Engineer: How can an antibody grip a site where greasy side chains lie beside acidic ones and strand backbone? The target is a DUF1934 domain-containing protein from Streptococcus sp. DD12.

Target sequence: MNTEIDVIEEVYQGEVVEKGATLYLRYRNQENEQVVLKGSDQEWVMSRFSRPKSIMRFSVEGLTQSFFVTHQGQLPIYIQTQSLVYEKNRSQVSMSYSLYLDAEGQEELAHYDLLVSWGNF

Starting heavy and light variable domains: VH: EVQLVESGGGLVQPGRSLRLSCAASGFNDLYSSLHWVRQVPGKGLEWVSGIIVLLNNIGYVKSVKGRFTISRDNAKNSLYLQMNSLRAEDTALYYCVKINLKYRGGYYVASWGQGTLVTVSS VL: DIQMTQSPSTLSASVGDRVTITCRASQSIRYRLAWYQQKPGKAPKFLIYKATILQRGTPSRFSGSGDGTEFSLTISSLQPDDFATYYCLERHNPVLTFGQGTKVEIK

The predicted pose of the binder on its target:
């Protein structure tokens, strides 16, 4: 692309809970909205508890449906996850994913690389 | 049919600034992208900048990055291009373009304005 | 960055001729290619999207083919209204990348 990729780094205080094979990360963002990121080896879900709620699902098994909350209502979008790596020993999860307007994956809106790390401080 | 009306073009000296405006109904359509595309008379089309409305993702062609800024005003249904540090090679007819991104029978309807001419000359 | 190379730059043809214009991408763009038509003094008009699908209102004499890196626009029997400049376009939101254009002129 003829553009530079923006890098955004944010740090929050939050909670880390393990329940079986599933890890839960909970924090509040700059808008004081609760964010829950949960997952395991194969699937992660990010839920933002705004009005209304936003749920983004990440899975390498195929396109997943999510919704963006807008002034015009809840709009469906589709997420293709190209990679998802959970490194429990490094307290990290990373994923590469694309957003699409259609269930067939033909209209890519954007692509993101996301790295989430956590630690006891 | 969406009508797009560009304004703000004119003759300016190199190094000066201009701000282009484009007004249209439907600029708040979340399933659209908005663009500035330029064309030197008698030459080909060149994409300058664009924005994905739903995500507010913005891009620029390399030759204008750092000099041009695309923006929108939802209340005024307007798209802007702030052009700073203008150069002779920025001389062109500037089109405002709206692309409907949602597939729906005839789905890739693009609306183009008639263009506003920018001339950068000593 | 993706580069679109369009050929020929100029094409002379007569009414009734079969005309083929080609476009090559520097890397695979799968189906993310559109074709535009532009007449002098007018804004460009979409003809074909997703490489092969006719936009509503595009005459059936137009067809598109290809995927990946090699694409063609064909006009099966050229009409007087078809003398124009044609562009291929790749869309990688938010970026649009145009070919250099092919001017189709009367012979």

Analyst: It has to combine hydrophobic packing with polar pairing. The structures and binding effects here, however plausible, are computed rather than measured. With each chain numbered sequentially, heavy Leu30, Tyr31, Leu54 and Leu55 start against a hydrophobic patch including target Phe68, Leu75, Leu101 and Leu109. Light Arg91 forms a salt bridge with target Glu107, and light Asn93 hydrogen-bonds to the backbone of target Glu108.

Engineer: With that as the template, what does heavy L54I with light N93L+P94S do?

Analyst: Predicted binding is reduced, and no reliable pose emerges. Isoleucine branches closer to the backbone than the CDR-H2 leucine on target Phe68, while leucine at light 93 lacks asparagine's hydrogen-bonding amide. Either could matter.

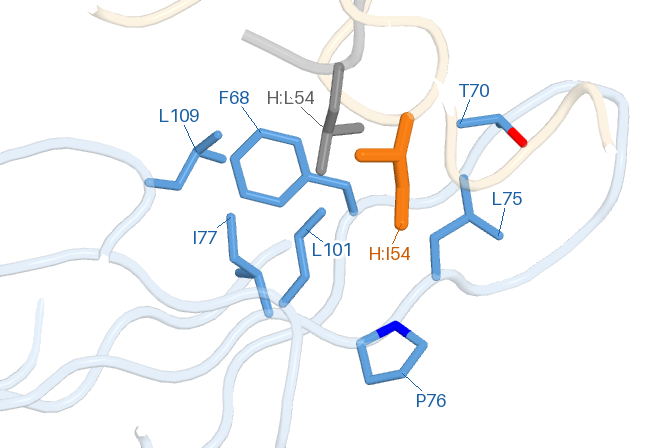
Heavy L54I near target Phe68 and Ile77, with the old side chain gray, the new one orange and target residues blue. The close-ups each come from a single predicted structure, whose polar contacts are dashed; a bond that most other predictions lack is treated as absent in the text.

Engineer: How about heavy Y31H+S32A with light I53N?

Analyst: Predicted binding is essentially unchanged. In CDR-H1, histidine keeps tyrosine's contact with target Leu75, but gives up Leu101 and a hydrogen bond to the Pro76 backbone, so these seem dispensable here. The other two positions make no lasting contact.

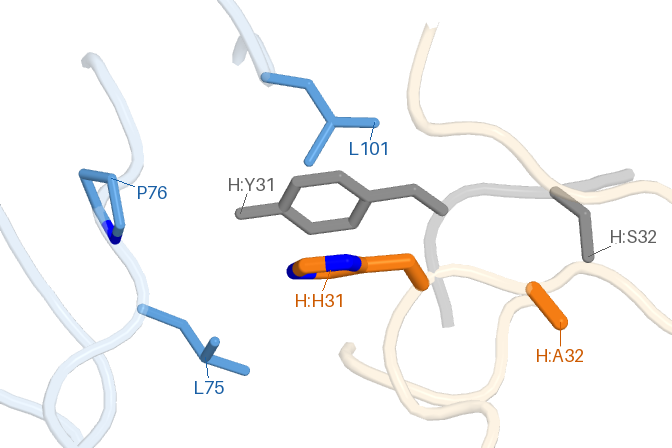
Heavy Y31H+S32A with target Leu75, Pro76 and Leu101.

Engineer: And heavy Y31F+K102I with light R91H?

Analyst: That is predicted to be severely damaging, leaving no dependable pose. Heavy 31 loses its hydroxyl, and heavy 102, which grazed target Leu101, loses its charge. The shorter, mostly neutral histidine at light 91 is unlikely to sustain the salt bridge to target Glu107, though blame cannot be divided.

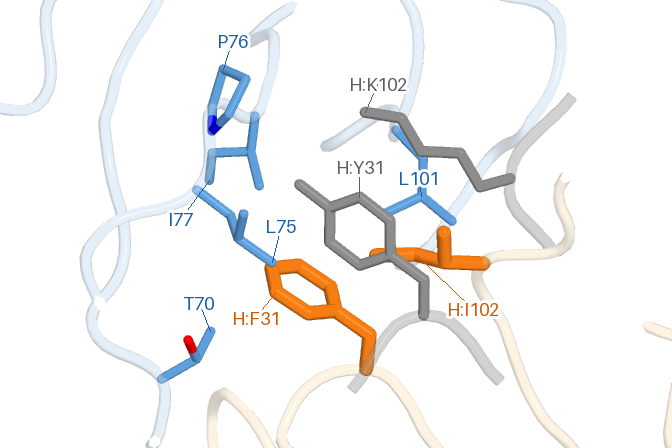
Heavy Y31F+K102I near target Leu75 and Leu101.

Engineer: What follows from heavy I99M with light Y31N?

Analyst: The pair is predicted to be tolerated. Neither position, in CDR-H3 and CDR-L1 respectively, holds the target before or after. Heavy Ile52 picks up target Leu109 without evident benefit.

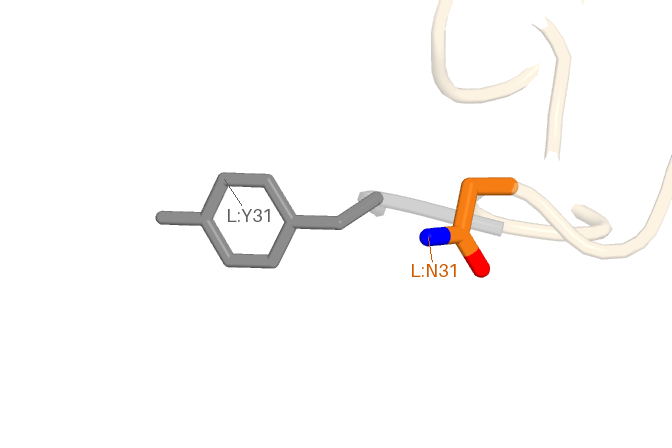
Light Y31N, with no target residue near enough to show.

Engineer: What about heavy Y107K with light V95T?

Analyst: It ranks about level. Heavy 107 stays out of contact. Threonine, a polar counterpart of valine, drops light 95's packing against target Thr3, while heavy Ile52 again reaches target Leu109.

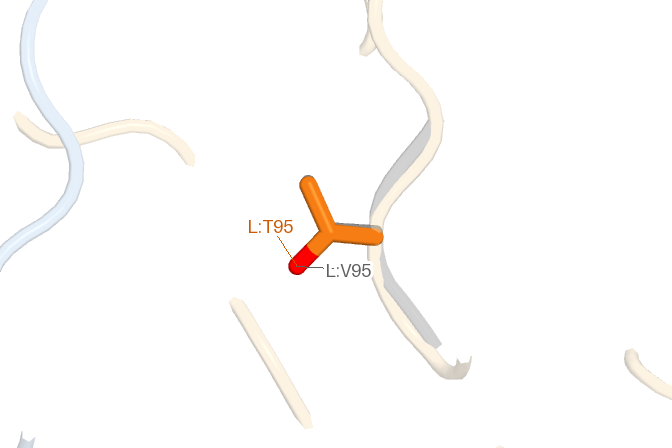
Light V95T, with the old binder overlaid on the new pose and no target residue nearby.

Engineer: How does light I53N+P94S fare?

Analyst: Predicted binding is greatly improved, and this becomes the template. Neither position, in CDR-L2 and CDR-L3, contacts the target steadily, but the pose moves. Heavy Ile52 gains target Leu109, heavy Leu55 gains Tyr112, and light Gln3 gains Asn2, while heavy Tyr31 leaves Leu75.

Light Arg91 exchanges its salt bridge for hydrogen bonds to the backbone of target Glu108 and Leu109, and light Asn93 now bonds to the His111 backbone. Removing proline may let the loop settle differently, but neither mutation is isolated, and both appeared earlier in combinations that brought no gain.

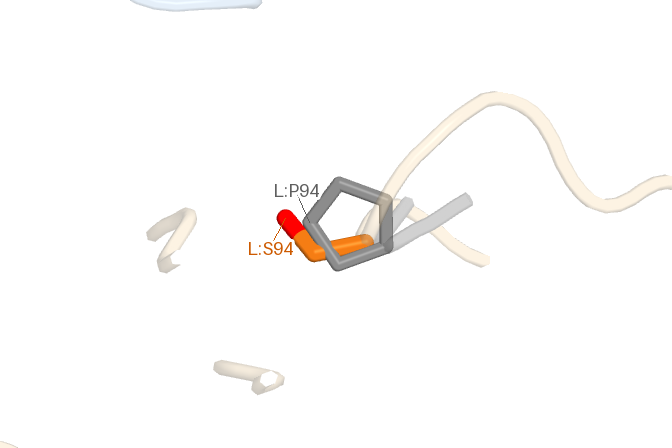
Light P94S, with the old binder overlaid on the new pose and no target residue nearby.

Engineer: What happens with heavy L54V and light Y31L?

Analyst: It is a poorer predicted binder. Heavy Leu54 lay against target Phe68 and Ile77, whereas valine meets Leu109 in a shifted pose, perhaps because it lacks the reach. Light 31 loses its faint touch on target Gly105 and Gln106, and contacts near the target's N-terminus also go.

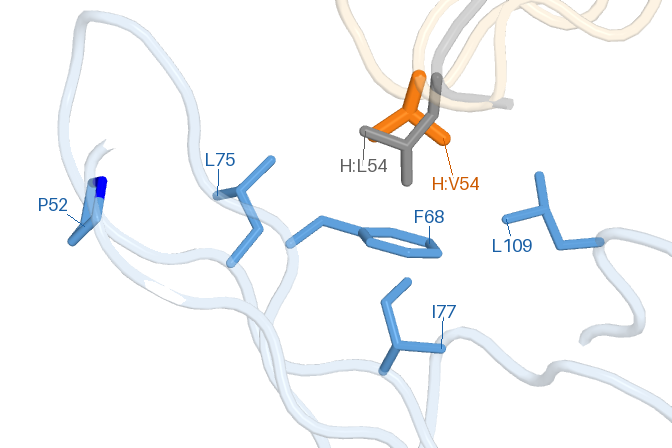
Heavy L54V among target Phe68, Ile77 and Leu109.

Engineer: And heavy Y31W with light R91S+T97V?

Analyst: By the model, it is far less likely to bind, and no pose is trustworthy. Serine probably cannot span arginine's distance to the target backbone, valine lacks the hydroxyl that bonded to target Thr3, and tryptophan adds bulk beside target Leu101. Any of these could contribute.

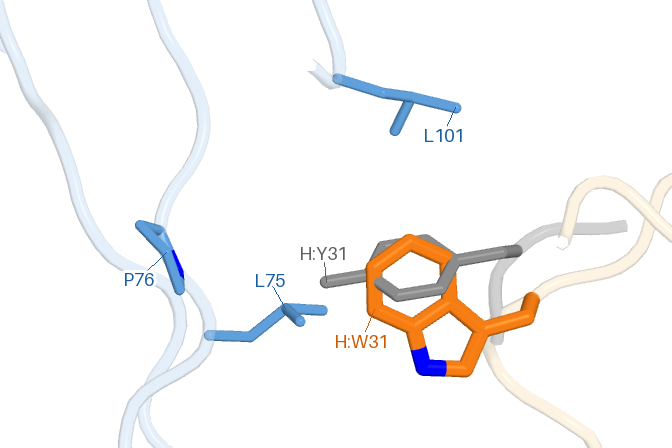
Heavy Y31W with target Leu75, Pro76 and Leu101.

Engineer: What does light Y31N+V95T give?

Analyst: Predicted binding holds about steady. Light contacts with target Gly105, Gln106 and Thr3 disappear, and heavy Tyr31 regains target Leu75. Those lost contacts look peripheral.

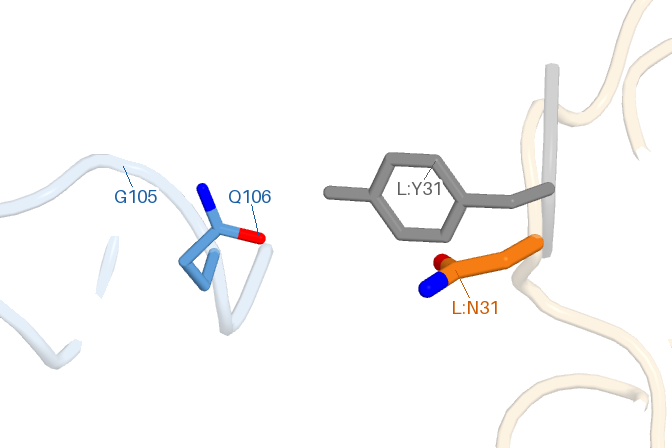
Light Y31N beside target Gly105 and Gln106.

Engineer: How about heavy G105Y with light N93I?

Analyst: It ranks far lower. Light Asn93 packed against target Ala110 and bonded to the His111 backbone. Isoleucine touches target Glu108, Leu109 and Ala110, but cannot make that bond. The pose shifts, and heavy Leu55 and Asn57 lose target Tyr112. Wider packing seems a poor substitute for the amide, though replacing the flexible CDR-H3 glycine, which brushed target Glu107, may also hurt.

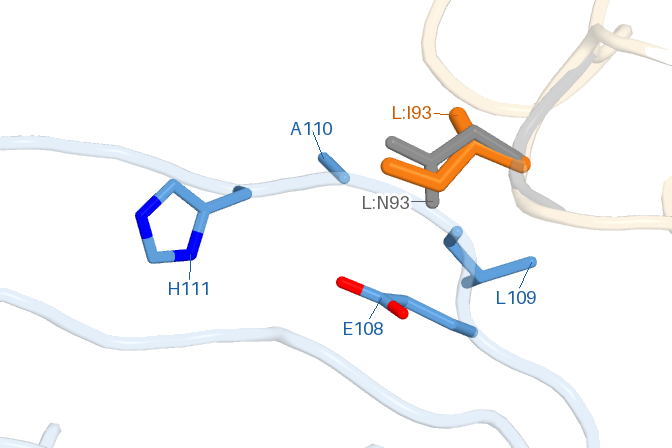
Light N93I by target Glu108 to His111, with the old binder overlaid on the new pose.

Engineer: What about heavy L54V with light R91Y?

Analyst: Predicted binding is sharply reduced, with no credible pose. The earlier trial containing heavy L54V fell less far, which casts suspicion on light 91. A rigid tyrosine probably cannot reproduce arginine's bonds to the backbone of target Glu108 and Leu109.

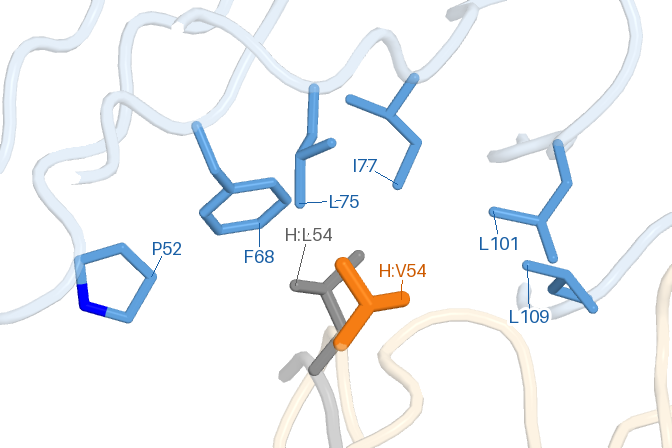
Heavy L54V near target Phe68, Leu75 and Ile77.

Engineer: And heavy L54I+N57I with light K50V?

Analyst: This is a much poorer predicted binder, again without a settled pose. It removes the groups behind heavy Asn57's hydrogen bond to target Tyr112 and light Lys50's salt bridge to target Glu107, and reshapes the side chain on Phe68. Their separate costs are unknown.

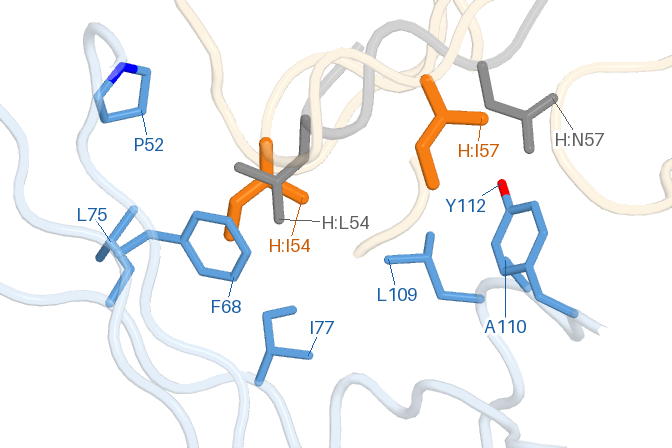
Heavy L54I+N57I near target Phe68, Ile77 and Tyr112.

Engineer: What does heavy L54W with light H92F do?

Analyst: It is predicted to be highly damaging, and the model cannot place it reliably. Tryptophan may crowd the space leucine filled at target Phe68 and Ile77. Phenylalanine also removes the polar ring nitrogens of light His92, which rested on target Ile5.

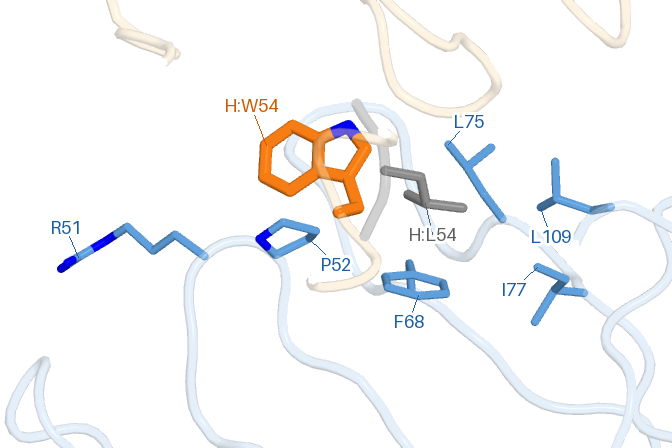
Heavy L54W among target Phe68, Ile77 and Leu109.

Engineer: How does heavy N57E+Y103K with light V95T compare?

Analyst: It ranks higher and becomes the template. In CDR-H2, the longer Glu57 keeps the hydrogen bond to target Tyr112 and adds packing against it. Heavy Lys103 only grazes target Glu107, but in the shifted pose heavy Lys102 forms a salt bridge with it. Heavy Tyr31 replaces Leu30 on target Leu75, heavy Leu55 leaves Tyr112, and light 95 leaves Thr3. Since light V95T appeared in two neutral trials, the heavy mutations are the likelier cause.

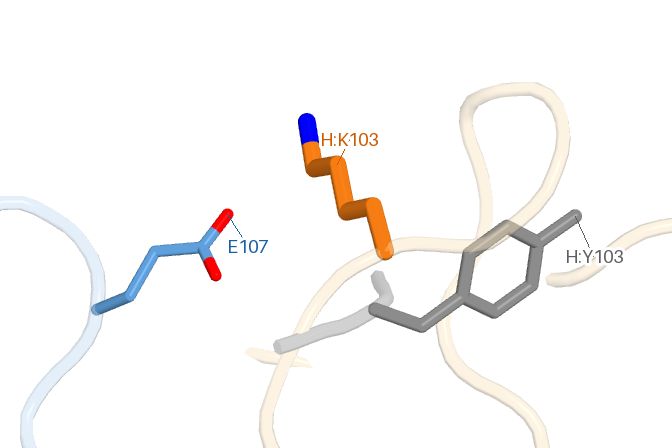
Heavy Y103K beside target Glu107.

Engineer: What about heavy Y108I+A110T with light Q55G?

Analyst: By the model, it is less likely to bind. Heavy Tyr108 skimmed target Gln106 and Glu107. Isoleucine now packs against Glu107, as does heavy Leu101, while heavy Lys102 loses its packing and salt bridge there. Hydrocarbon may suit that acid poorly, although the other two mutations, both out of contact, could act indirectly.

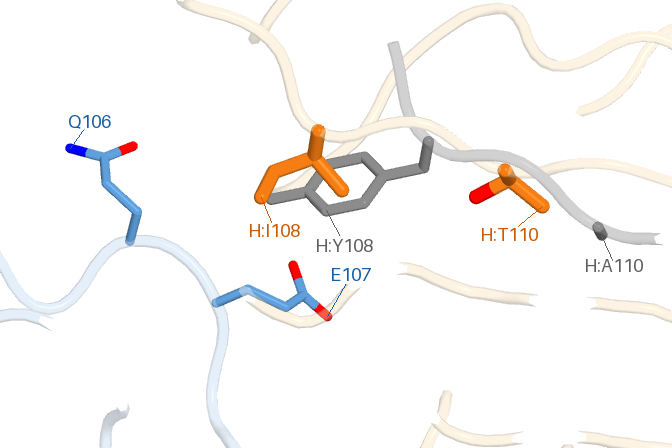
Heavy Y108I+A110T near target Gln106 and Glu107.

Engineer: And heavy S32A+N100D+G105E?

Analyst: These are predicted to be tolerated, and the template stays. None contacts the target steadily. Heavy Lys102 loses its salt bridge, but heavy Tyr108 gains a hydrogen bond to target Glu107, so one polar partner may stand in for another.

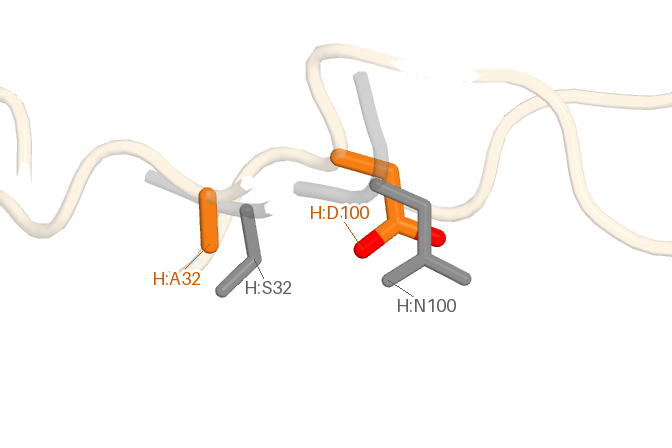
Heavy S32A+N100D, with no target residue near enough to show.

Engineer: Which design comes out best overall?

Analyst: The one carrying heavy N57E+Y103K and light I53N+P94S+V95T. It ranks far above the start, with moderate confidence in its predicted interface.

Final sequences: VH: EVQLVESGGGLVQPGRSLRLSCAASGFNDLYSSLHWVRQVPGKGLEWVSGIIVLLNEIGYVKSVKGRFTISRDNAKNSLYLQMNSLRAEDTALYYCVKINLKKRGGYYVASWGQGTLVTVSS VL: DIQMTQSPSTLSASVGDRVTITCRASQSIRYRLAWYQQKPGKAPKFLIYKATNLQRGTPSRFSGSGDGTEFSLTISSLQPDDFATYYCLERHNSTLTFGQGTKVEIK

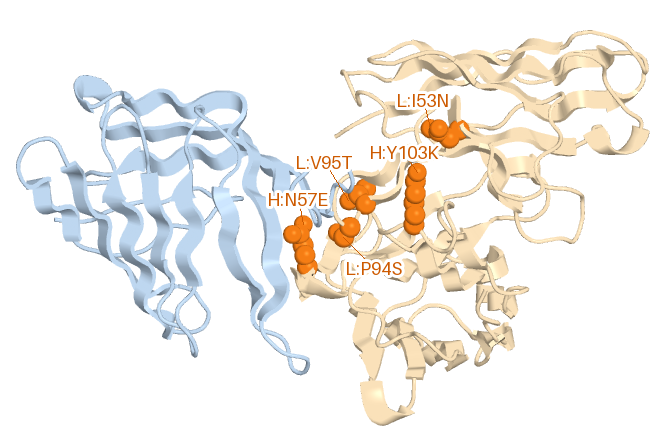
The final complex, with the target pale blue, the binder pale orange and the changed side chains as orange spheres.

Engineer: So what does this target want from a binder?

Analyst: The predictions favor hydrophobic packing by heavy Tyr31 on target Leu75 and Leu101, and by heavy Ile52, Leu54 and Leu55 across Phe68 and Leu109. They also favor hydrogen-bond donors facing the target backbone: light Arg91 at Glu108 and Leu109, light Asn93 at His111, and light Lys50 at Gln106. Heavy Glu57 suits target Tyr112, while positive heavy Lys102 and light Arg32 pair with target Glu107 and Glu108. Light Asn53 and Ser94 are favored together, apparently through the pose.

The predictions argue against reshaping heavy Leu54, replacing light Arg91, or trading polar partners for hydrophobic ones at light 93 and around target Glu107. Every trial doing so ranks lower, though always with other mutations present.